User: A tyrosine sits on a helix in the middle of the site on this DUF4440 domain-containing protein from Amycolatopsis. How does the nanobody meet it?

Target: MTTTESGTSSREADIEAIKQVIADFQYAHANQLVDEYMSLFKKDAIATMAGGKVLLGHDELIGHVRTAYARKSEGVSTYELVHLQFIRPDVAAVKLHQVHTSDTDDDLRNEGTPLWILTREEDGRWWLAATQNTPVLKD

Starting nanobody: QVQLQESGGGLVQPGGSLRLSCAASGSTSSINPMGWYRQAPGKQRELVAAILSFGRTAYADSVKGRFTISRDNAKNTVYLQMNSLKPEDTAVYYCTAFVGDTSRMYWGQGTQVTVSS

In silico complex, binder last:
Amino acid sequence: MTTTESGTSSREADIEAIKQVIADFQYAHANQLVDEYMSLFKKDAIATMAGGKVLLGHDELIGHVRTAYARKSEGVSTYELVHLQFIRPDVAAVKLHQVHTSDTDDDLRNEGTPLWILTREEDGRWWLAATQNTPVLKD
Amino acid sequence: QVQLQESGGGLVQPGGSLRLSCAASGSTSSINPMGWYRQAPGKQRELVAAILSFGRTAYADSVKGRFTISRDNAKNTVYLQMNSLKPEDTAVYYCTAFVGDTSRMYWGQGTQVTVSS
Repeated sequence: MTTTESGTSSREADIEAIKQVIADFQYAHANQLVDEYMSLFKKDAIATMAGGKVLLGHDELIGHVRTAYARKSEGVSTYELVHLQFIRPDVAAVKLHQVHTSDTDDDLRNEGTPLWILTREEDGRWWLAATQNTPVLKD
Repeated sequence: QVQLQESGGGLVQPGGSLRLSCAASGSTSSINPMGWYRQAPGKQRELVAAILSFGRTAYADSVKGRFTISRDNAKNTVYLQMNSLKPEDTAVYYCTAFVGDTSRMYWGQGTQVTVSS
């Protein structure tokens, strides 16, 4: 029996923390809260948006988010957890199902299948290190 | 079934204070983040304040410095302390909560706040 694993968190605590990052992401996105959205990402995080736009680091990401949130948008995006995999004790891959709907315009519905990579850092928090979304094509 | 119960609304004079409470129940999963919206007659609903899972807060510009959101995590209860109230704060105030299991934002029934001389 080993007396101690490296690290100070349990698997259950890590799962809950990652779910809380997903919840905070959805809330910030739904309410167009730029600073709160950005607070979930590592400074050097990388992202690819559903349309293929590549954003490297906070400066590019915040520029995109400010522009996107400045538009009047209809609808709500939800991000349902499909699968959570620990690649390492402090590195997680998250597969999500994203659905965007509008109460006022059924034509605005779209879907995506994001992949997120999160890391647990020395502050004990789980941070978004990489995100990529792939749109679900209608056919 | 998630239920949100607001309380603490009422009639108050300009410059006065109110404290709103919202208790969330009916889910075994985390109920985070939580917040408050308001809707005045003839206006669109707007975010007033939110508190995120790790305690970060957000406020509408119109209420910064006057309103404070706080949360009791053990009770899944969010509070809105509203100081220095103005007639422009008159609205129905709605509690909101996000529930991770359903990936949905839930809304309370609302509580009326009226600021009038």

Model: That is the target's Tyr27. The binder's Pro33, Ala50 and Met105 pack against it, and Thr96 hydrogen-bonds to it. Nearby, the binder's CDR2 loop meets the target's Asp24 and Glu36. Numbering is sequential along each chain, and each mutant is compared with the template, the best design so far. All structures and binding effects here are predicted, not measured.

User: What does Asp101Glu in CDR3 do?

Model: It is predicted to strengthen binding, and it becomes the template. Glutamate carries the same charge one carbon further out, but neither residue touches the target steadily. Elsewhere, the binder's Arg56 gains the target's Asp35, and its Ala58 loses the target's Leu33. These shifts don't clearly explain the gain.

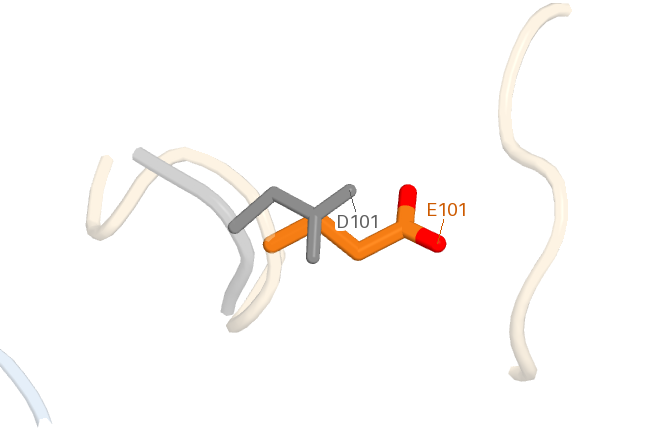
Asp101Glu, with the old side chain gray and the new one orange; target residues, blue in close-ups, are too distant to appear here. These views use one predicted model apiece and draw its polar contacts as dashes; the discussion ignores those that don't recur across predictions.

User: And Leu52Phe with Phe54Asn, both in CDR2?

Model: The pair is predicted to weaken binding, so the template stays. Phe52 keeps leucine's contacts with the target's Asp24 and Glu36 and adds Tyr27, Ala28 and Leu33. Asn54 trades packing on the target's Val21 for a hydrogen bond to Ser39. The binder's Arg56 also loses packing on the target's Asp35 and Glu36. Either crowding or the lost ring could be responsible.

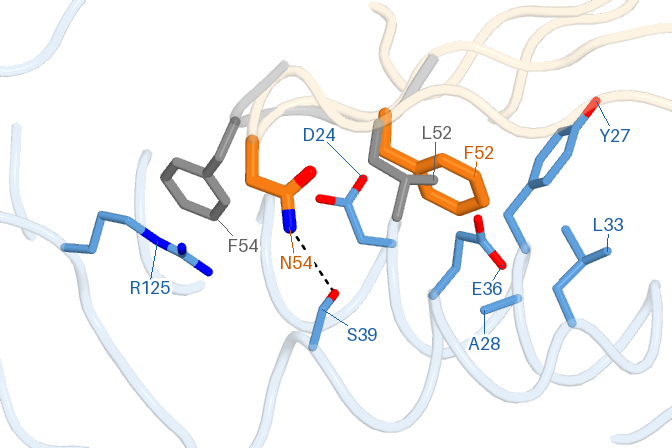
Leu52Phe and Phe54Asn, with target residues including Asp24, Tyr27, Glu36 and Ser39.

User: How about Pro33Tyr in CDR1 with Ser103Asn in CDR3?

Model: Together they are predicted to weaken binding sharply, and are dropped. Pro33 packs on the target's Ala23 and Tyr27, while Ser103 only grazes the area around its Thr78 and Glu80. The mutant has no reliable docked position. Tyrosine may be too large for proline's place against the helix, though the two mutations can't be separated.

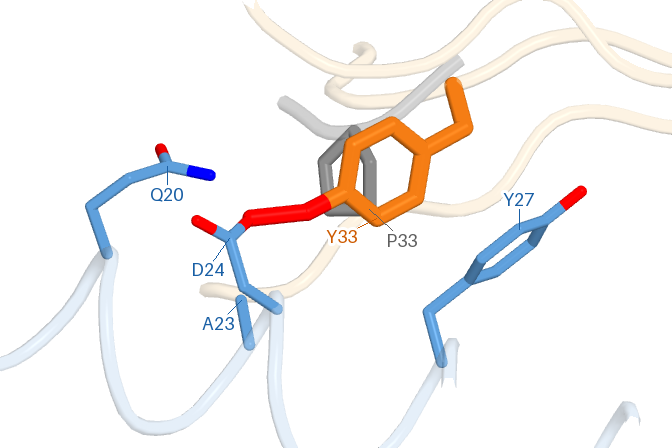
Pro33Tyr beside the target's Gln20, Ala23, Asp24 and Tyr27.

User: What happens with Gly35Glu, at the end of CDR1?

Model: This is predicted to weaken binding greatly, and the template stands. Gly35 lightly touches the target's Tyr27, and with glutamate the complex can't be placed with confidence. Glycine has no side chain, so a likely reason is that there is little room for one.

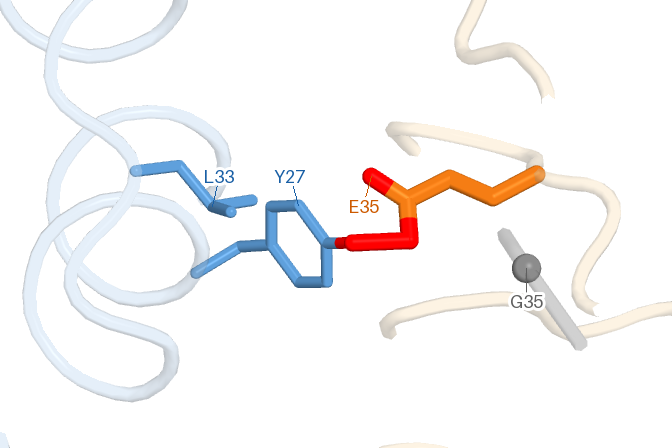
Gly35Glu near the target's Tyr27 and Leu33.

User: And Asn32Leu with Pro33Tyr in CDR1?

Model: That combination is predicted to weaken binding severely and is discarded. Asn32 has no steady target contact, whereas Pro33 rests on the target's Ala23 and Tyr27. Again no trustworthy pose emerges. Pro33Tyr is common to two such mutants, which makes it the main suspect.

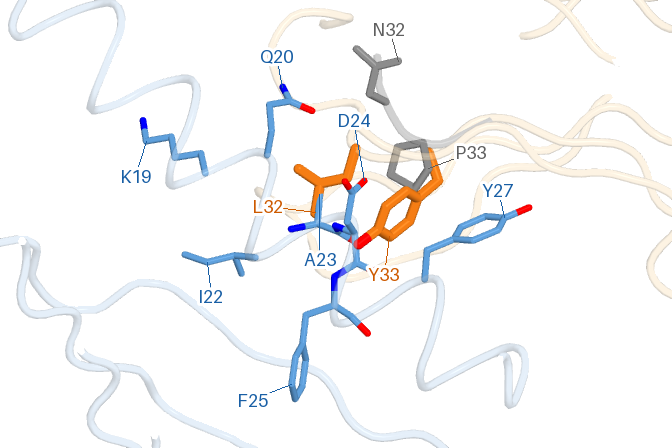
Asn32Leu and Pro33Tyr laid onto the template's pose, by target residues including Ala23, Asp24 and Tyr27.

User: What about Val99Thr in CDR3?

Model: It is predicted to strengthen binding and joins the template. Valine has no steady contact, and threonine, similar in shape but polar, just brushes the target's Ala23. The binder's Phe98 moves from the target's Ala23 to Tyr27, Phe54 moves from the target's Val21 to Leu40, and Ser103 packs on the target's Thr78. The benefit may come indirectly, from how the loops settle.

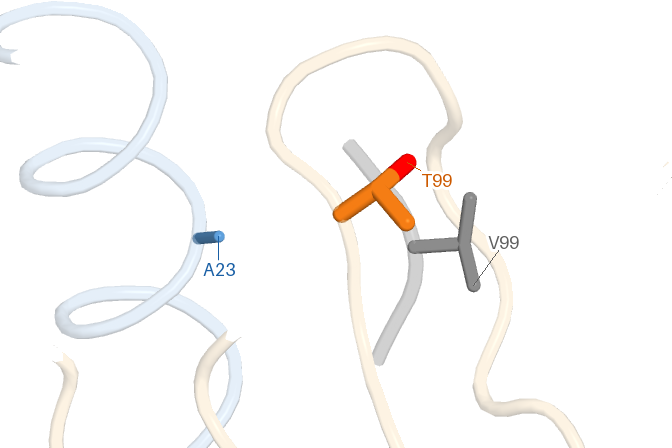
Val99Thr next to the target's Ala23.

User: How does Ser53Thr in CDR2 fare?

Model: It is predicted to weaken binding a great deal, so serine stays. Ser53 packs on the target's Gln20 and hydrogen-bonds to its Asp24 through both side chain and backbone. Threonine keeps all that and adds a hydrogen bond to Gln20, although the binder's Phe54 loses the target's Leu40. The contacts hardly explain so large a drop; perhaps the extra methyl group strains a tight fit.

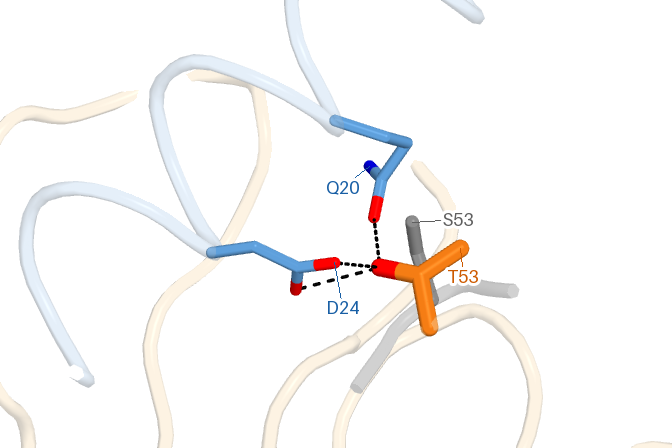
Ser53Thr with the target's Gln20 and Asp24.

User: And Gly35Tyr with Thr57Tyr in CDR2?

Model: These are predicted to weaken binding heavily, and neither is kept. Gly35 and Thr57 only skim the target's Tyr27 and Glu36, respectively, and the mutant finds no dependable pose. As with glutamate, lack of room at binder position 35 would explain it, but Thr57Tyr may contribute.

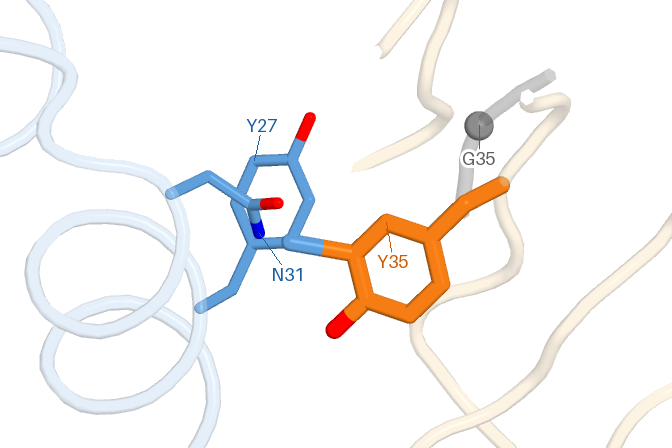
Gly35Tyr beside the target's Tyr27 and Asn31.

User: What does Ser103Phe in CDR3 do?

Model: Phenylalanine is predicted to weaken binding, leaving serine in place. Serine packs on the target's Thr78, while the ring lies against its Ile22, Glu80 and Leu81 instead. Touching more residues doesn't help here, possibly because a bulky nonpolar ring covers the charged Glu80 without offering it a hydrogen bond.

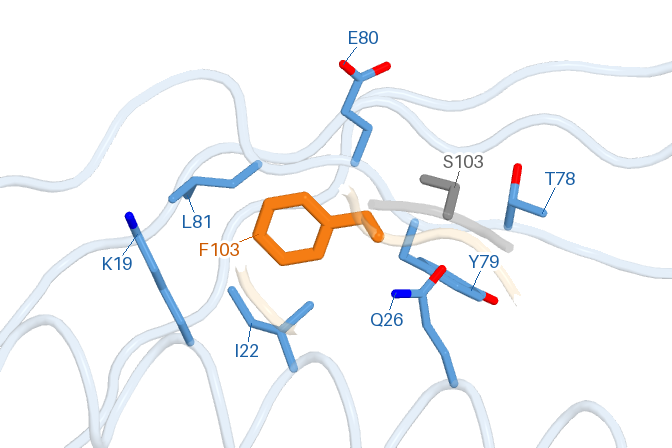
Ser103Phe among target residues including Ile22, Thr78, Glu80 and Leu81.

User: And Arg56Ile in CDR2?

Model: That is predicted to weaken binding drastically, so arginine remains. Arg56 lies along the target's Asp35, Glu36 and Ser39 and forms a salt bridge with Glu36. Isoleucine retains only the packing on Glu36, and the binder's Leu52, Ser53 and Phe54 each lose a contact. This acidic patch appears to need a long, positively charged partner, which may also steady the loop.

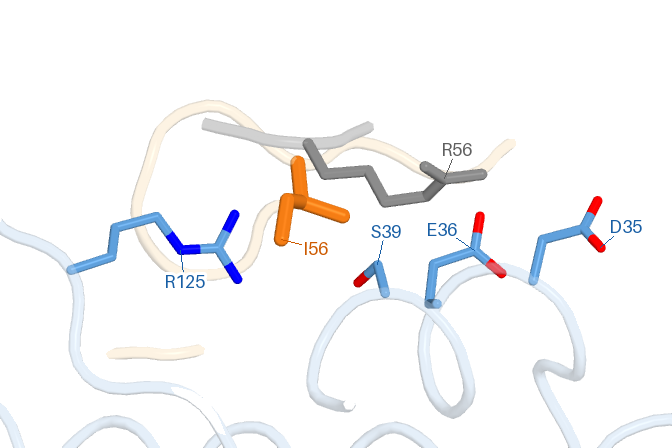
Arg56Ile facing the target's Asp35, Glu36 and Ser39.

User: What about Pro33Ala with Phe54Asn?

Model: This mutant is predicted to weaken binding substantially and is set aside. Pro33 covers the target's Ala23, Asp24 and Tyr27, but alanine reaches only Tyr27. Phe54 packs on the target's Leu40 and Arg125, whereas asparagine merely grazes Asp24. Two hydrogen bonds also go, from the binder's Ser53 backbone to the target's Asp24 and from its Thr96 to the target's Tyr27. Both mutations remove packing surface, so either could be the cause.

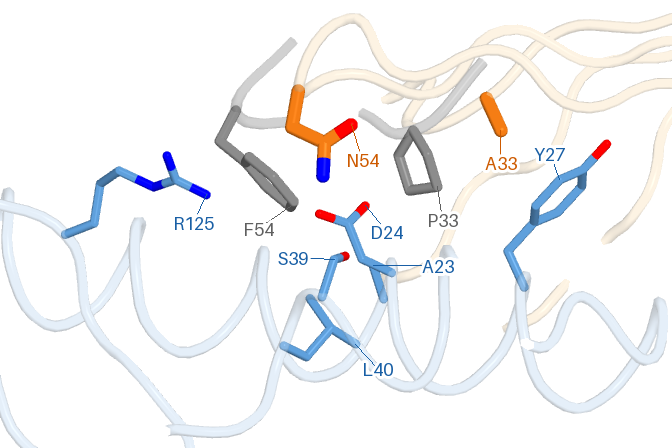
Pro33Ala and Phe54Asn, with target residues including Ala23, Tyr27, Leu40 and Arg125.

User: How do Phe98Met and Thr102Ser in CDR3 do?

Model: They are predicted to strengthen binding, and both enter the template. Met98 packs on the target's Gln26 and Tyr27, as phenylalanine does. Ser102 keeps a light touch on the target's Gln26 and adds one on Glu80. The binder's Ser103 now packs on and hydrogen-bonds to that glutamate, and its Ala58 regains the target's Leu33. A flexible methionine and a smaller serine may let the loop sit closer, but neither can be credited alone.

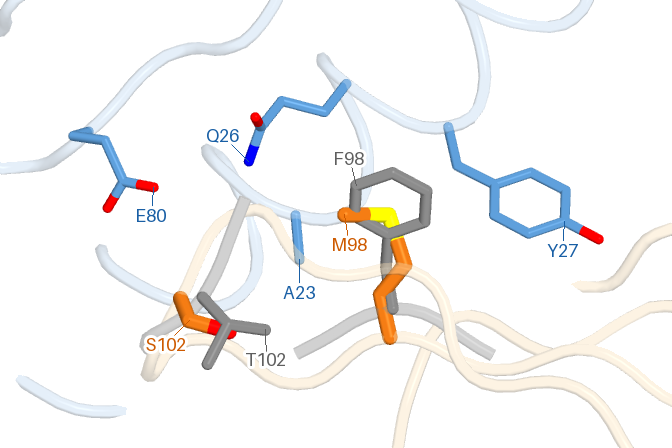
Phe98Met and Thr102Ser near the target's Ala23, Gln26, Tyr27 and Glu80.

User: And Asn32Leu with Ser102Ala?

Model: Predicted binding is about the same, so the template holds. Leu32 loses asparagine's faint contacts with the target's Gln20 and Ala23, and Ala102 brushes only its Gln26. Hydrogen bonds to the target's Glu16 and Glu80 disappear, while the binder's Ile31 backbone gains one to the target's Gln20. Leucine seems tolerated, which points further to Pro33Tyr in their earlier pairing.

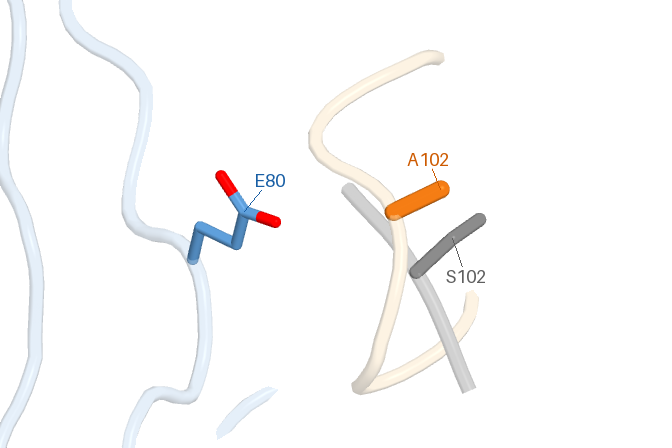
Ser102Ala beside the target's Glu80.

User: What happens with Pro33Ala and Glu101Asp?

Model: They are predicted to weaken binding markedly, and are not carried forward. In the template, Pro33 packs on the target's Ala23, Asp24 and Tyr27, and Glu101 now forms a salt bridge with the target's Lys19, despite the like charge of Glu16 nearby. The mutant gives no credible pose. Aspartate may fall short of the lysine, but earlier designs dock with it, so losing proline is the likelier cause.

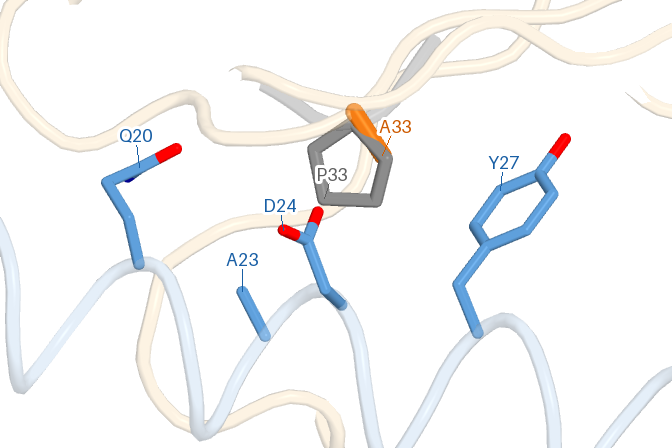
Pro33Ala laid onto the template's pose, by the target's Gln20, Ala23, Asp24 and Tyr27.

User: And Ser29Gly in CDR1?

Model: It leaves predicted binding essentially unchanged and isn't adopted. Serine and glycine both just skim the target's Glu16, so this side chain seems to contribute little.

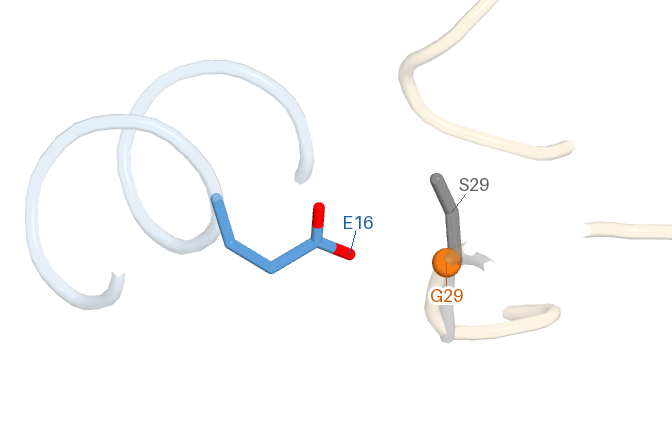
Ser29Gly near the target's Glu16.

User: What about Thr96Lys with Gly100Asp in CDR3?

Model: The two are predicted to weaken binding sharply, so the template stays. Thr96's side-chain hydrogen bond to the target's Tyr27 gives way to one involving backbone. Gly100 lightly touches the target's Lys19, Gln20 and Ala23; aspartate packs on Lys19 but brings a negative charge near Glu16. The binder's Glu101 also loses its salt bridge. Charge repulsion, a long lysine crowding the tyrosine, or both could be responsible.

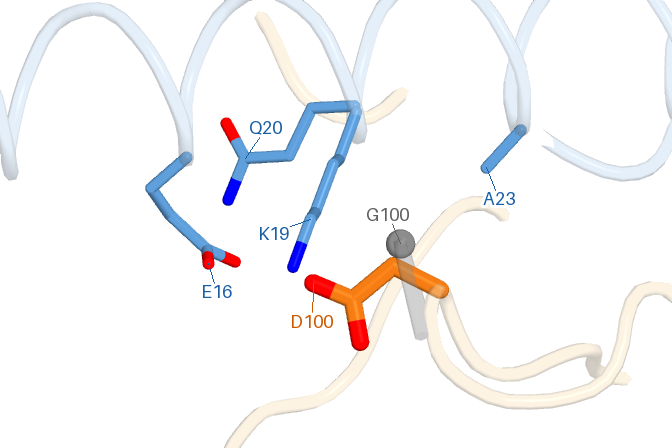
Gly100Asp with the target's Glu16, Lys19, Gln20 and Ala23.

User: How does Ser30Gly in CDR1 fare?

Model: It makes little difference to predicted binding, and serine stays. Ser30 hydrogen-bonds to the target's Glu16 and Gln20, while glycine only brushes Gln20. The binder's Ile31 backbone picks up a bond to that glutamine, which may compensate.

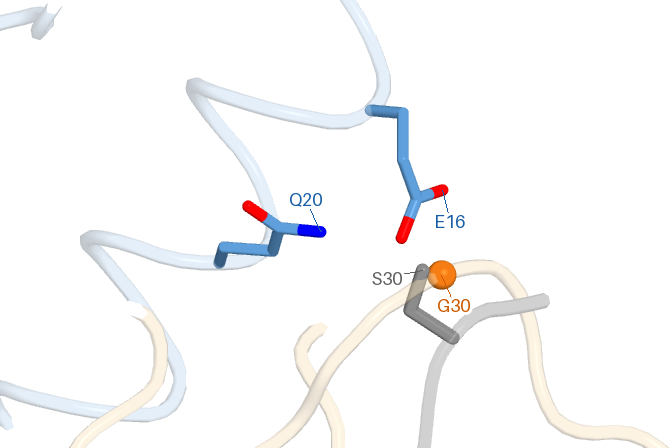
Ser30Gly by the target's Glu16 and Gln20.

User: Which design comes out best?

Model: The one carrying Phe98Met, Val99Thr, Asp101Glu and Thr102Ser, all in CDR3. It is predicted to bind far more strongly than the starting nanobody, with a confidently modelled interface.

Final nanobody: QVQLQESGGGLVQPGGSLRLSCAASGSTSSINPMGWYRQAPGKQRELVAAILSFGRTAYADSVKGRFTISRDNAKNTVYLQMNSLKPEDTAVYYCTAMTGESSRMYWGQGTQVTVSS

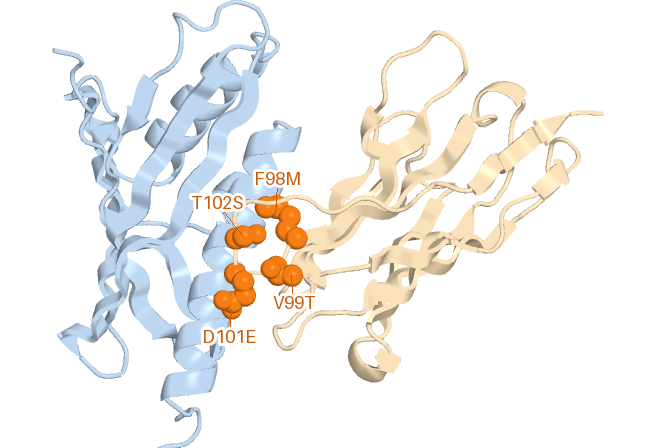
The final complex, with the target pale blue, the binder pale orange and the mutated side chains as orange spheres.

User: So what does this target want from a binder?

Model: The predictions favor a close fit around the target's Tyr27, with glycine at binder position 35, a compact proline at 33 and a hydrogen-bonding threonine at 96, though the last two are only ever changed alongside other mutations. In CDR2 they favor the small Ser53 against the target's Asp24 and the positive Arg56 against its Glu36, probably helped by nonpolar packing from Leu52 and Phe54.

In CDR3, the favored combination is a flexible Met98, small polar residues at 99, 102 and 103, and Glu101 within reach of the target's Lys19. Binder positions 29, 30 and 32 look more forgiving.

The predictions argue against added bulk at binder positions 33, 35, 53 and 103, against removing the charge at 56 and, more tentatively, against another acid near the target's Glu16. Extra contacts alone are no guide: several mutants gain them and are still predicted to bind more weakly.